The target is a DUF134 domain-containing protein from a Thermoproteota archaeon.

Target sequence: MRRCRRRGRPPFYFKYYSVDRSDEAIILYEHELEAMKLVHLDDRTIEEASLMMGLTKTTFWRILESGRKKVTKALVEGRPISIARRDGNQK

Starting antibody Fv, numbered sequentially along each chain: VH: EVQLVESGGGLVQPGRSLTLSCGASGFTDNNYTAHWVRQAPGKGLEWVSGIDIDGDFKGYADSVKGRFIISRDNAKNSLYLHMRSLTAEDTALYYCAKERFRGLLLRKYEAYWGQGTLVTVSS VL: QSVLTQPPSVSAAPGQKVAISCSGSTSNKGDTFLSWYQQFPGTAPKLLLYDYDKRPSGIPDRFSGSKSGTSATLGITGLQTGDEAVYFCSTLDFSKLQLLFGGGTKLTVL

Folding the sequences together gives this model.
Amino acid sequence: MRRCRRRGRPPFYFKYYSVDRSDEAIILYEHELEAMKLVHLDDRTIEEASLMMGLTKTTFWRILESGRKKVTKALVEGRPISIARRDGNQK
Amino acid sequence: EVQLVESGGGLVQPGRSLTLSCGASGFTDNNYTAHWVRQAPGKGLEWVSGIDIDGDFKGYADSVKGRFIISRDNAKNSLYLHMRSLTAEDTALYYCAKERFRGLLLRKYEAYWGQGTLVTVSS
Amino acid sequence: QSVLTQPPSVSAAPGQKVAISCSGSTSNKGDTFLSWYQQFPGTAPKLLLYDYDKRPSGIPDRFSGSKSGTSATLGITGLQTGDEAVYFCSTLDFSKLQLLFGGGTKLTVL
Repeated sequence: MRRCRRRGRPPFYFKYYSVDRSDEAIILYEHELEAMKLVHLDDRTIEEASLMMGLTKTTFWRILESGRKKVTKALVEGRPISIARRDGNQK
Repeated sequence: EVQLVESGGGLVQPGRSLTLSCGASGFTDNNYTAHWVRQAPGKGLEWVSGIDIDGDFKGYADSVKGRFIISRDNAKNSLYLHMRSLTAEDTALYYCAKERFRGLLLRKYEAYWGQGTLVTVSS
Repeated sequence: QSVLTQPPSVSAAPGQKVAISCSGSTSNKGDTFLSWYQQFPGTAPKLLLYDYDKRPSGIPDRFSGSKSGTSATLGITGLQTGDEAVYFCSTLDFSKLQLLFGGGTKLTVL
């Protein structure tokens, strides 16, 4: 559960996030976030990024597309994003 | 138990061709980058060629580019090195190696090596 | 081609410690992996450490690693005569799918 910070500046991540919304958070997995980071922040090719994650290009594309859709949905619907950790699920 | 076994080495004359094979057993999937690495007698390790999981992103050392072709057959769990126009400088023990990164967030890594197959290029 | 540089040899007495350096450059952006391998005569290289300081299962903790800038160090404490081997550092250039190797360091335990 996210804690509201009453005594300091509000958190700056997802500045349109509202604690009074009733909508469920969109779950973004760590491997989806990593795929987007490799391609969109690190400017890696699909060849390099799939190699770095130990995935076929088809699987990498699917993960990348899933992450992109989740972020887009969160922004369009005004919903928070929750980063979920995965234990061994990358197999 | 994971195992890599190279085969196809032998004595060949300069200018001839040879195909090396590497069979894999004990692996649960084929999601490994594969490499050929050679070691001349008394020398260090020299990377020869690499191939990605899908088989279409390939790399070659400058000394073998245009002469060697790496390929893989994931249905047979096999890796190949087709070597053409061999010279004495290609004499070495040729290792098959597989490695896998699990992403930078997890920072996990696997690497496996075979015992090598000897190629001798001599008149 | 990128080069990883290692001293050609090191030696120390049983029970002592040594450090083996690996320095060089790679074309990888900002985030790198480096591995250490142990090779006994007539055998294949064995993965000793990965990602600078991580030990695979079965590697005792007297083998350790560190990184400083573009350099990496393999540390071996409590030296045993069975540690005599050649030690290689290695990294992958993701953009070329190229494994790079250092020239190897021969450890002699006297």

All structures and mutation effects here come from computer predictions, not measurements.

## Design 1

Is VL L92R predicted to help or harm binding? Neither, really, so the starting sequence remains the working design. Neither leucine nor arginine makes steady target contact at this CDR-L3 position, which may explain the tolerance.

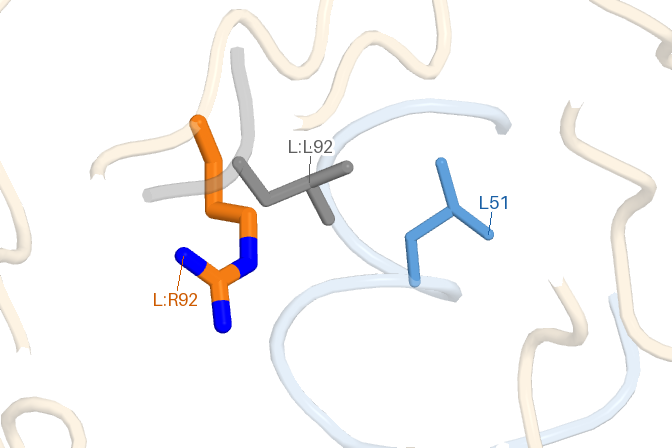
VL L92R near target Leu51, with the old side chain gray, the new one orange and target residues blue. In every panel, a dashed line is a polar contact in that particular model; the text follows the consensus of the predictions, so the two can differ.

## Design 2

With VH D56G, would the modelled complex be more or less stable? Less stable. Asp56 in CDR-H2 forms a salt bridge with target Lys57. Glycine cannot supply that charge, a likely reason the variant has no reliable pose.

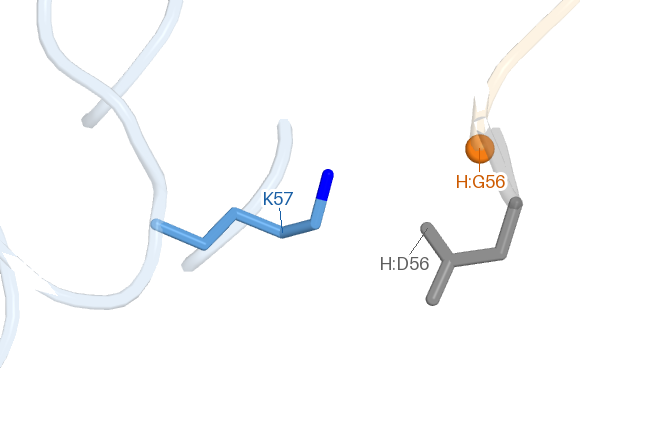
VH D56G near target Lys57.

## Design 3

Is VH F101P expected to at least match the working design? No, it falls far short. Phe101 in CDR-H3 rests against target Met52 and shares a backbone hydrogen bond with target Gly54. The variant cannot be placed confidently, perhaps because proline removes the aromatic ring and constrains the backbone.

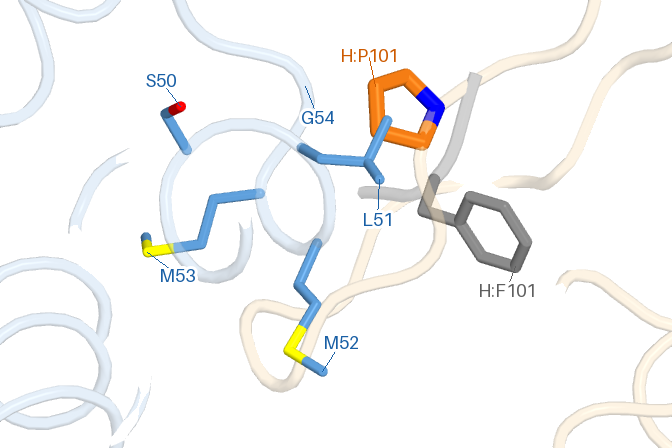
VH F101P overlaid on the earlier pose, near target Met52 and Gly54.

## Design 4

Does VH L104M help or harm predicted binding? It helps, and becomes the working design. This CDR-H3 position keeps its backbone hydrogen bond to target Glu34 and adds packing against target Met52, although VH Leu105 loses target Glu30. Methionine's flexible chain may reach hydrophobic surface that branched leucine misses.

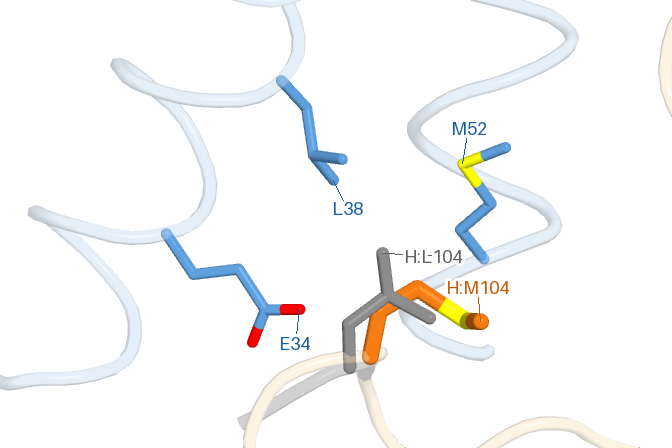
VH L104M near target Glu34 and Met52.

## Design 5

Would VH D54T make the computed complex more or less stable? Much less stable. Asp54 in CDR-H2 lies against target Thr56 and Lys57, and holds that lysine by both a salt bridge and a hydrogen bond to its backbone. Neutral, branched threonine probably cannot reproduce this grip, and no dependable pose emerges.

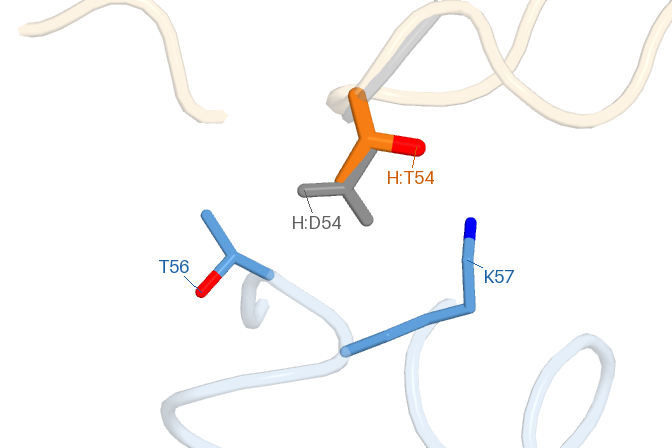
VH D54T overlaid on the earlier pose, near target Thr56 and Lys57.

## Design 6

Does VH M104Y clear the bar set by the working design? No, it is predicted to fall short. Tyrosine leans on target Glu34 but gives up methionine's backbone hydrogen bond to it and the packing on target Met52. VH Gly103 also loses its hydrogen bond to that methionine, suggesting that the bulky ring displaces the loop.

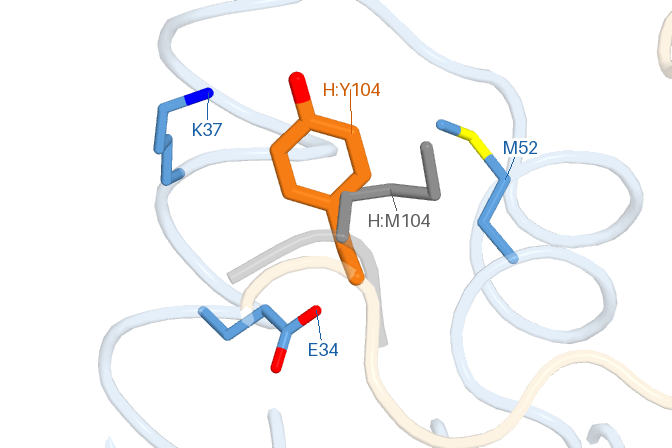
VH M104Y near target Glu34 and Met52.

## Design 7

Should VH N31R + D52I + I53E + L105F help or harm binding? It is predicted to harm it greatly, leaving no trustworthy pose. In the working design, Asn31 grazes target Gly54 and Thr56, Asp52 pairs with target Lys57, Ile53 covers target Gly54 to Thr56, and Leu105 contacts target Glu34. Putting a charge in Ile53's packing site could be costly, but no single mutation can be blamed.

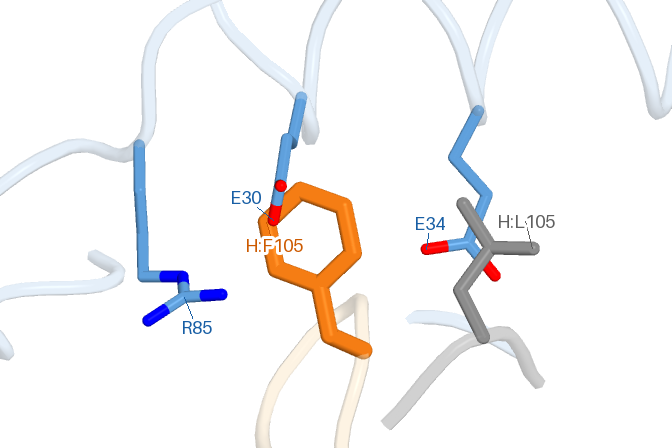
VH L105F overlaid on the earlier pose, near target Glu30 and Glu34.

## Design 8

If VH G103N went in, would the modelled complex gain or lose stability? It would lose stability. Gly103 in CDR-H3 makes a backbone hydrogen bond with target Met52, whereas asparagine has no steady contact. VH Met104 gains packing on target Glu34, but VH Arg100 loses its hydrogen bond to target Gly54. A side chain here may reshape the loop.

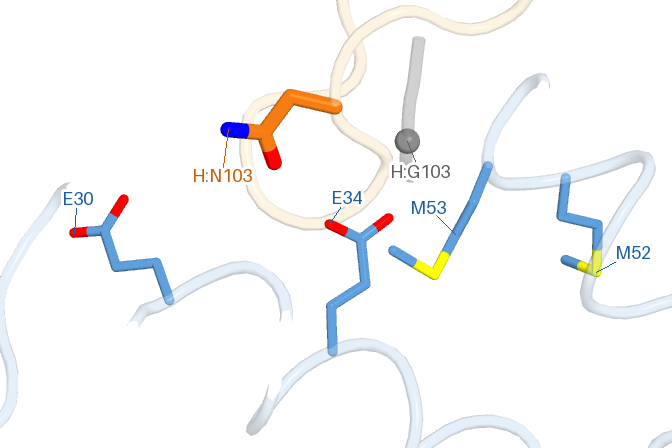
VH G103N near target Glu34 and Met52.

## Design 9

Is VH G103V predicted to be at least as good as the working design? No, it falls short. Valine keeps the hydrogen bond to target Met52 and packs against it, and further contacts appear with target Glu30, Glu34 and Asp43. The contacts do not explain the decline, though both replacements suggest that the loop needs glycine's conformational freedom.

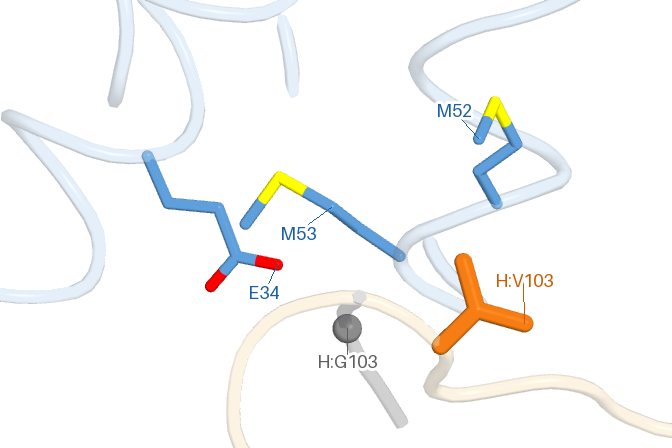
VH G103V near target Glu34 and Met52.

## Design 10

In the prediction, does VH D54S help or harm binding? It harms it greatly, and no convincing pose is found. Unbranched serine fares like threonine, so the likely problem is losing the carboxylate that engages target Lys57.

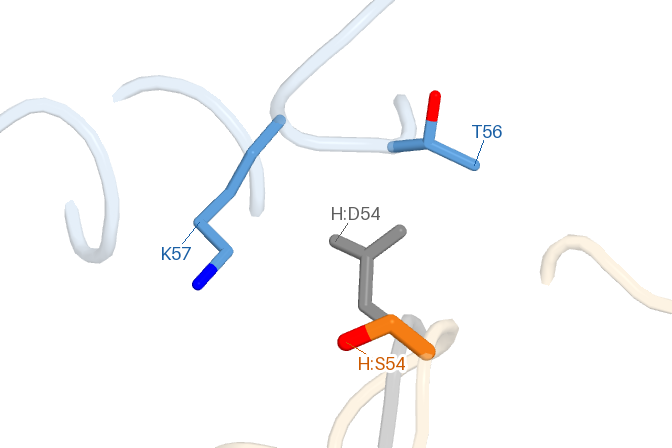
VH D54S overlaid on the earlier pose, near target Thr56 and Lys57.

## Design 11

With VH Met104 now present, would VH F101P make the modelled complex more or less stable? Much less stable, again without a reliable pose. The nearby methionine apparently cannot compensate for disturbing Phe101's contacts with target Met52 and Gly54.

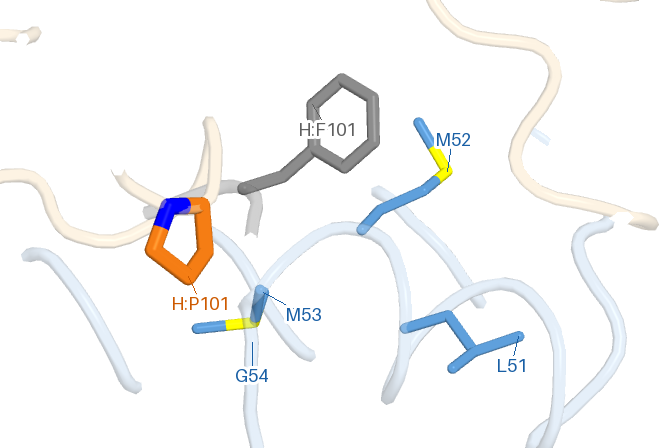
VH F101P near target Met52 and Gly54.

## Design 12

Does VH F57W meet the working design's standard? Yes, it is predicted to surpass it, and is carried forward. Phenylalanine at this CDR-H2 position packs on target Glu47, while tryptophan also reaches target Glu48. The larger ring probably covers more of the helix, including the nonpolar stems of these glutamates.

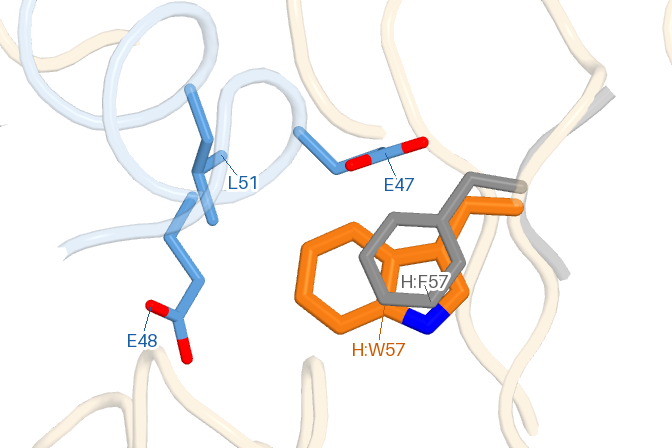
VH F57W near target Glu47, Glu48 and Leu51.

## Design 13

Is VL D31V expected to help or harm binding? It harms it greatly. Asp31 in CDR-L1 forms a salt bridge with target Arg44 and touches target Met52, while valine holds no steady contact. Several VH contacts also disappear, including Trp57 with target Glu48. The salt bridge seems to outweigh any repulsion from nearby target Asp42.

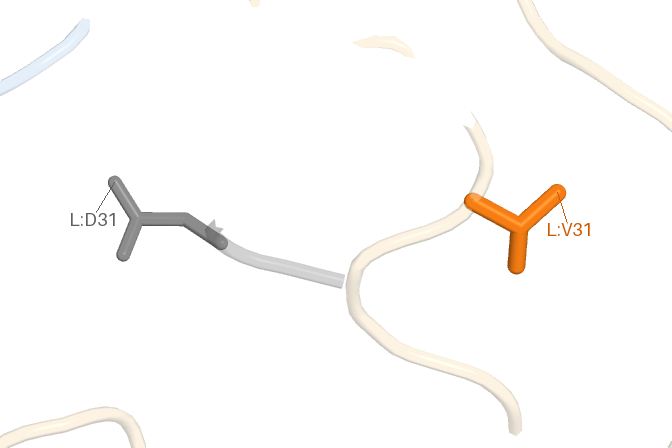
VL D31V, with the old binder overlaid on the new pose and no target residue close enough to draw.

## Design 14

Would the computed complex be more or less stable with VH D29F? Much less stable, with no well-defined pose. Asp29 in CDR-H1 has no steady target contact, so contacts offer no explanation. An effect on loop shape is possible.

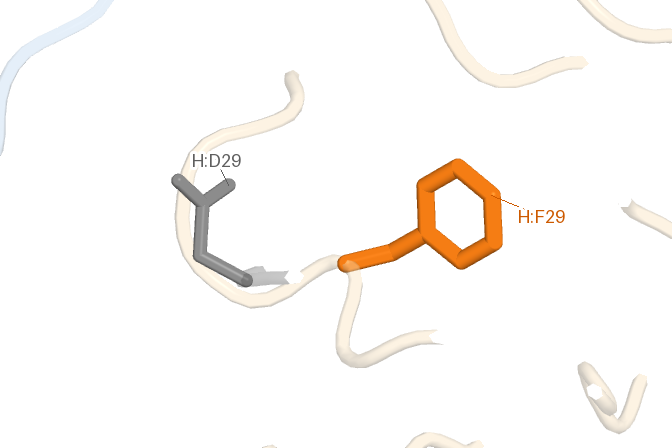
VH D29F overlaid on the earlier pose, with no target residue close enough to draw.

## Design 15

Does VH D52N + L105E with VL N28K + L97F at least equal the working design? Yes, it is predicted to surpass it, and all four mutations are kept.

In CDR-L1, VL Asn28 had a backbone hydrogen bond to target Arg44. Lysine instead packs against that arginine, despite their like charges, and hydrogen bonds to the backbone of target Asp42 and Asp43. VL Phe97 in CDR-L3 preserves the packing on target Leu51.

VH Asn52 gives up the salt bridge to target Lys57, and VH Glu105 leaves target Glu34 and only brushes target Glu30. VH Asp54 also loses its salt bridge, VH Arg100 its hydrogen bond to target Gly54, and VH Met104 its contact with target Met52. The lysine's new bonds may offset these losses, but no mutation is tested alone.

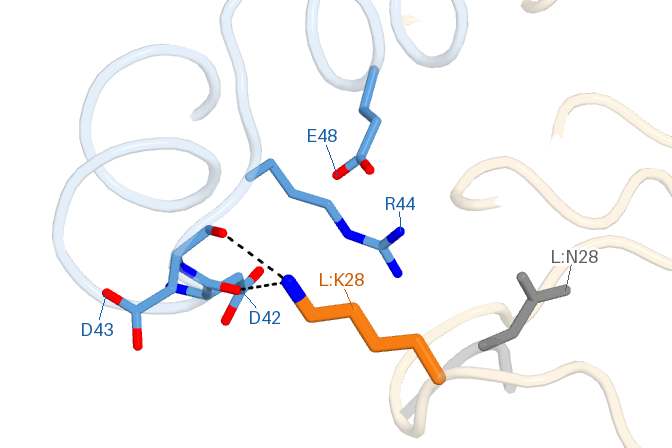
VL N28K near target Asp42, Asp43 and Arg44.

## Design 16

Does VH R100V help or harm modelled binding? It harms it greatly. Arg100 in CDR-H3 lies against target Gly54, while the shorter valine makes no steady contact. VH Asp54 regains its salt bridge, but VL Lys28 loses target Asp42 and Arg44, suggesting that the arginine helps position the whole binder.

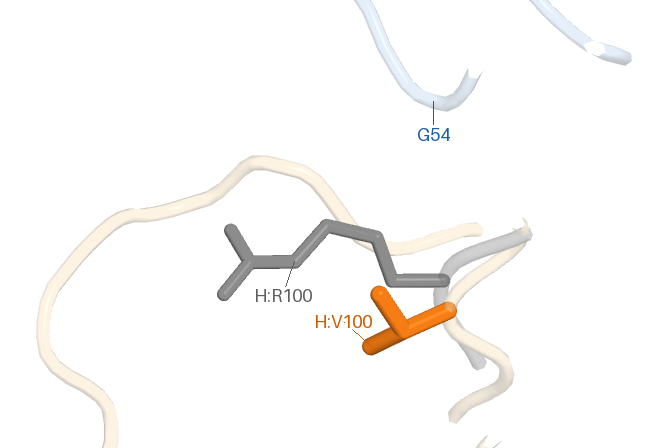
VH R100V near target Gly54.

## Design 17

With VH T33V + I53P + M104L + L106G, would the predicted complex be more or less stable? Much less stable, so the mutations are dropped. Val33 in CDR-H1 still packs on target Leu51, and Leu104 on target His31. However, proline barely reaches target Leu51 and Leu55, where Ile53 covered target Gly54 to Thr56, and glycine loses Leu106's contact with target Asp87. Lost packing is a plausible cause, though the individual effects cannot be separated.

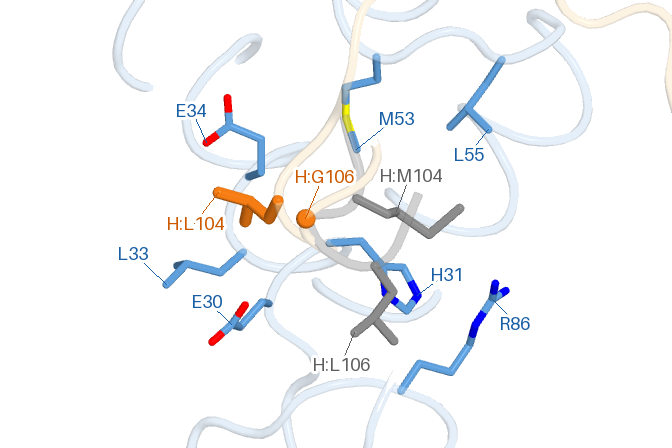
VH M104L + L106G near target residues including Glu30, His31 and Glu34.

## What the predictions favor

Design 15 is the best overall, carrying VH D52N + F57W + L104M + L105E and VL N28K + L97F. It is predicted to bind far better than the start, with moderate confidence in its interface.

Final sequence: VH: EVQLVESGGGLVQPGRSLTLSCGASGFTDNNYTAHWVRQAPGKGLEWVSGINIDGDWKGYADSVKGRFIISRDNAKNSLYLHMRSLTAEDTALYYCAKERFRGMELRKYEAYWGQGTLVTVSS VL: QSVLTQPPSVSAAPGQKVAISCSGSTSKKGDTFLSWYQQFPGTAPKLLLYDYDKRPSGIPDRFSGSKSGTSATLGITGLQTGDEAVYFCSTLDFSKFQLLFGGGTKLTVL

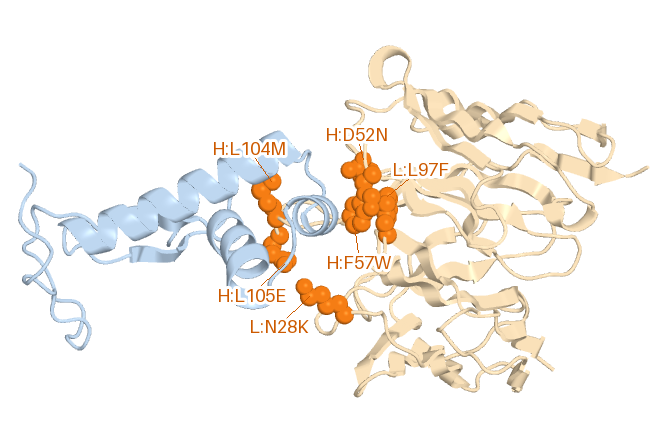
The final complex, with the target pale blue, the binder pale orange and side chains that differ from the start as orange spheres.

The predictions favor aromatic cover over target Glu47, Glu48, Leu51 and Met52, supplied by VH Trp57 and Phe101 and VL Phe94 and Phe97. They favor aspartates at VH 54 and 56 facing target Lys57, and at VL 31 facing target Arg44. VH Ile53 and Arg100 provide packing around target Gly54, and flexible methionine is preferred at VH 104. VL Lys28 suits the loop at target Asp42 to Arg44, though its benefit is only seen in combination.

The changes to avoid are neutral replacements for those three aspartates, proline at VH 101, valine at VH 100, tyrosine at VH 104, side chains at VH Gly103 and phenylalanine at VH 29. As those last two positions show, extra contacts do not guarantee better predicted binding, and a residue without contacts is not always free to change.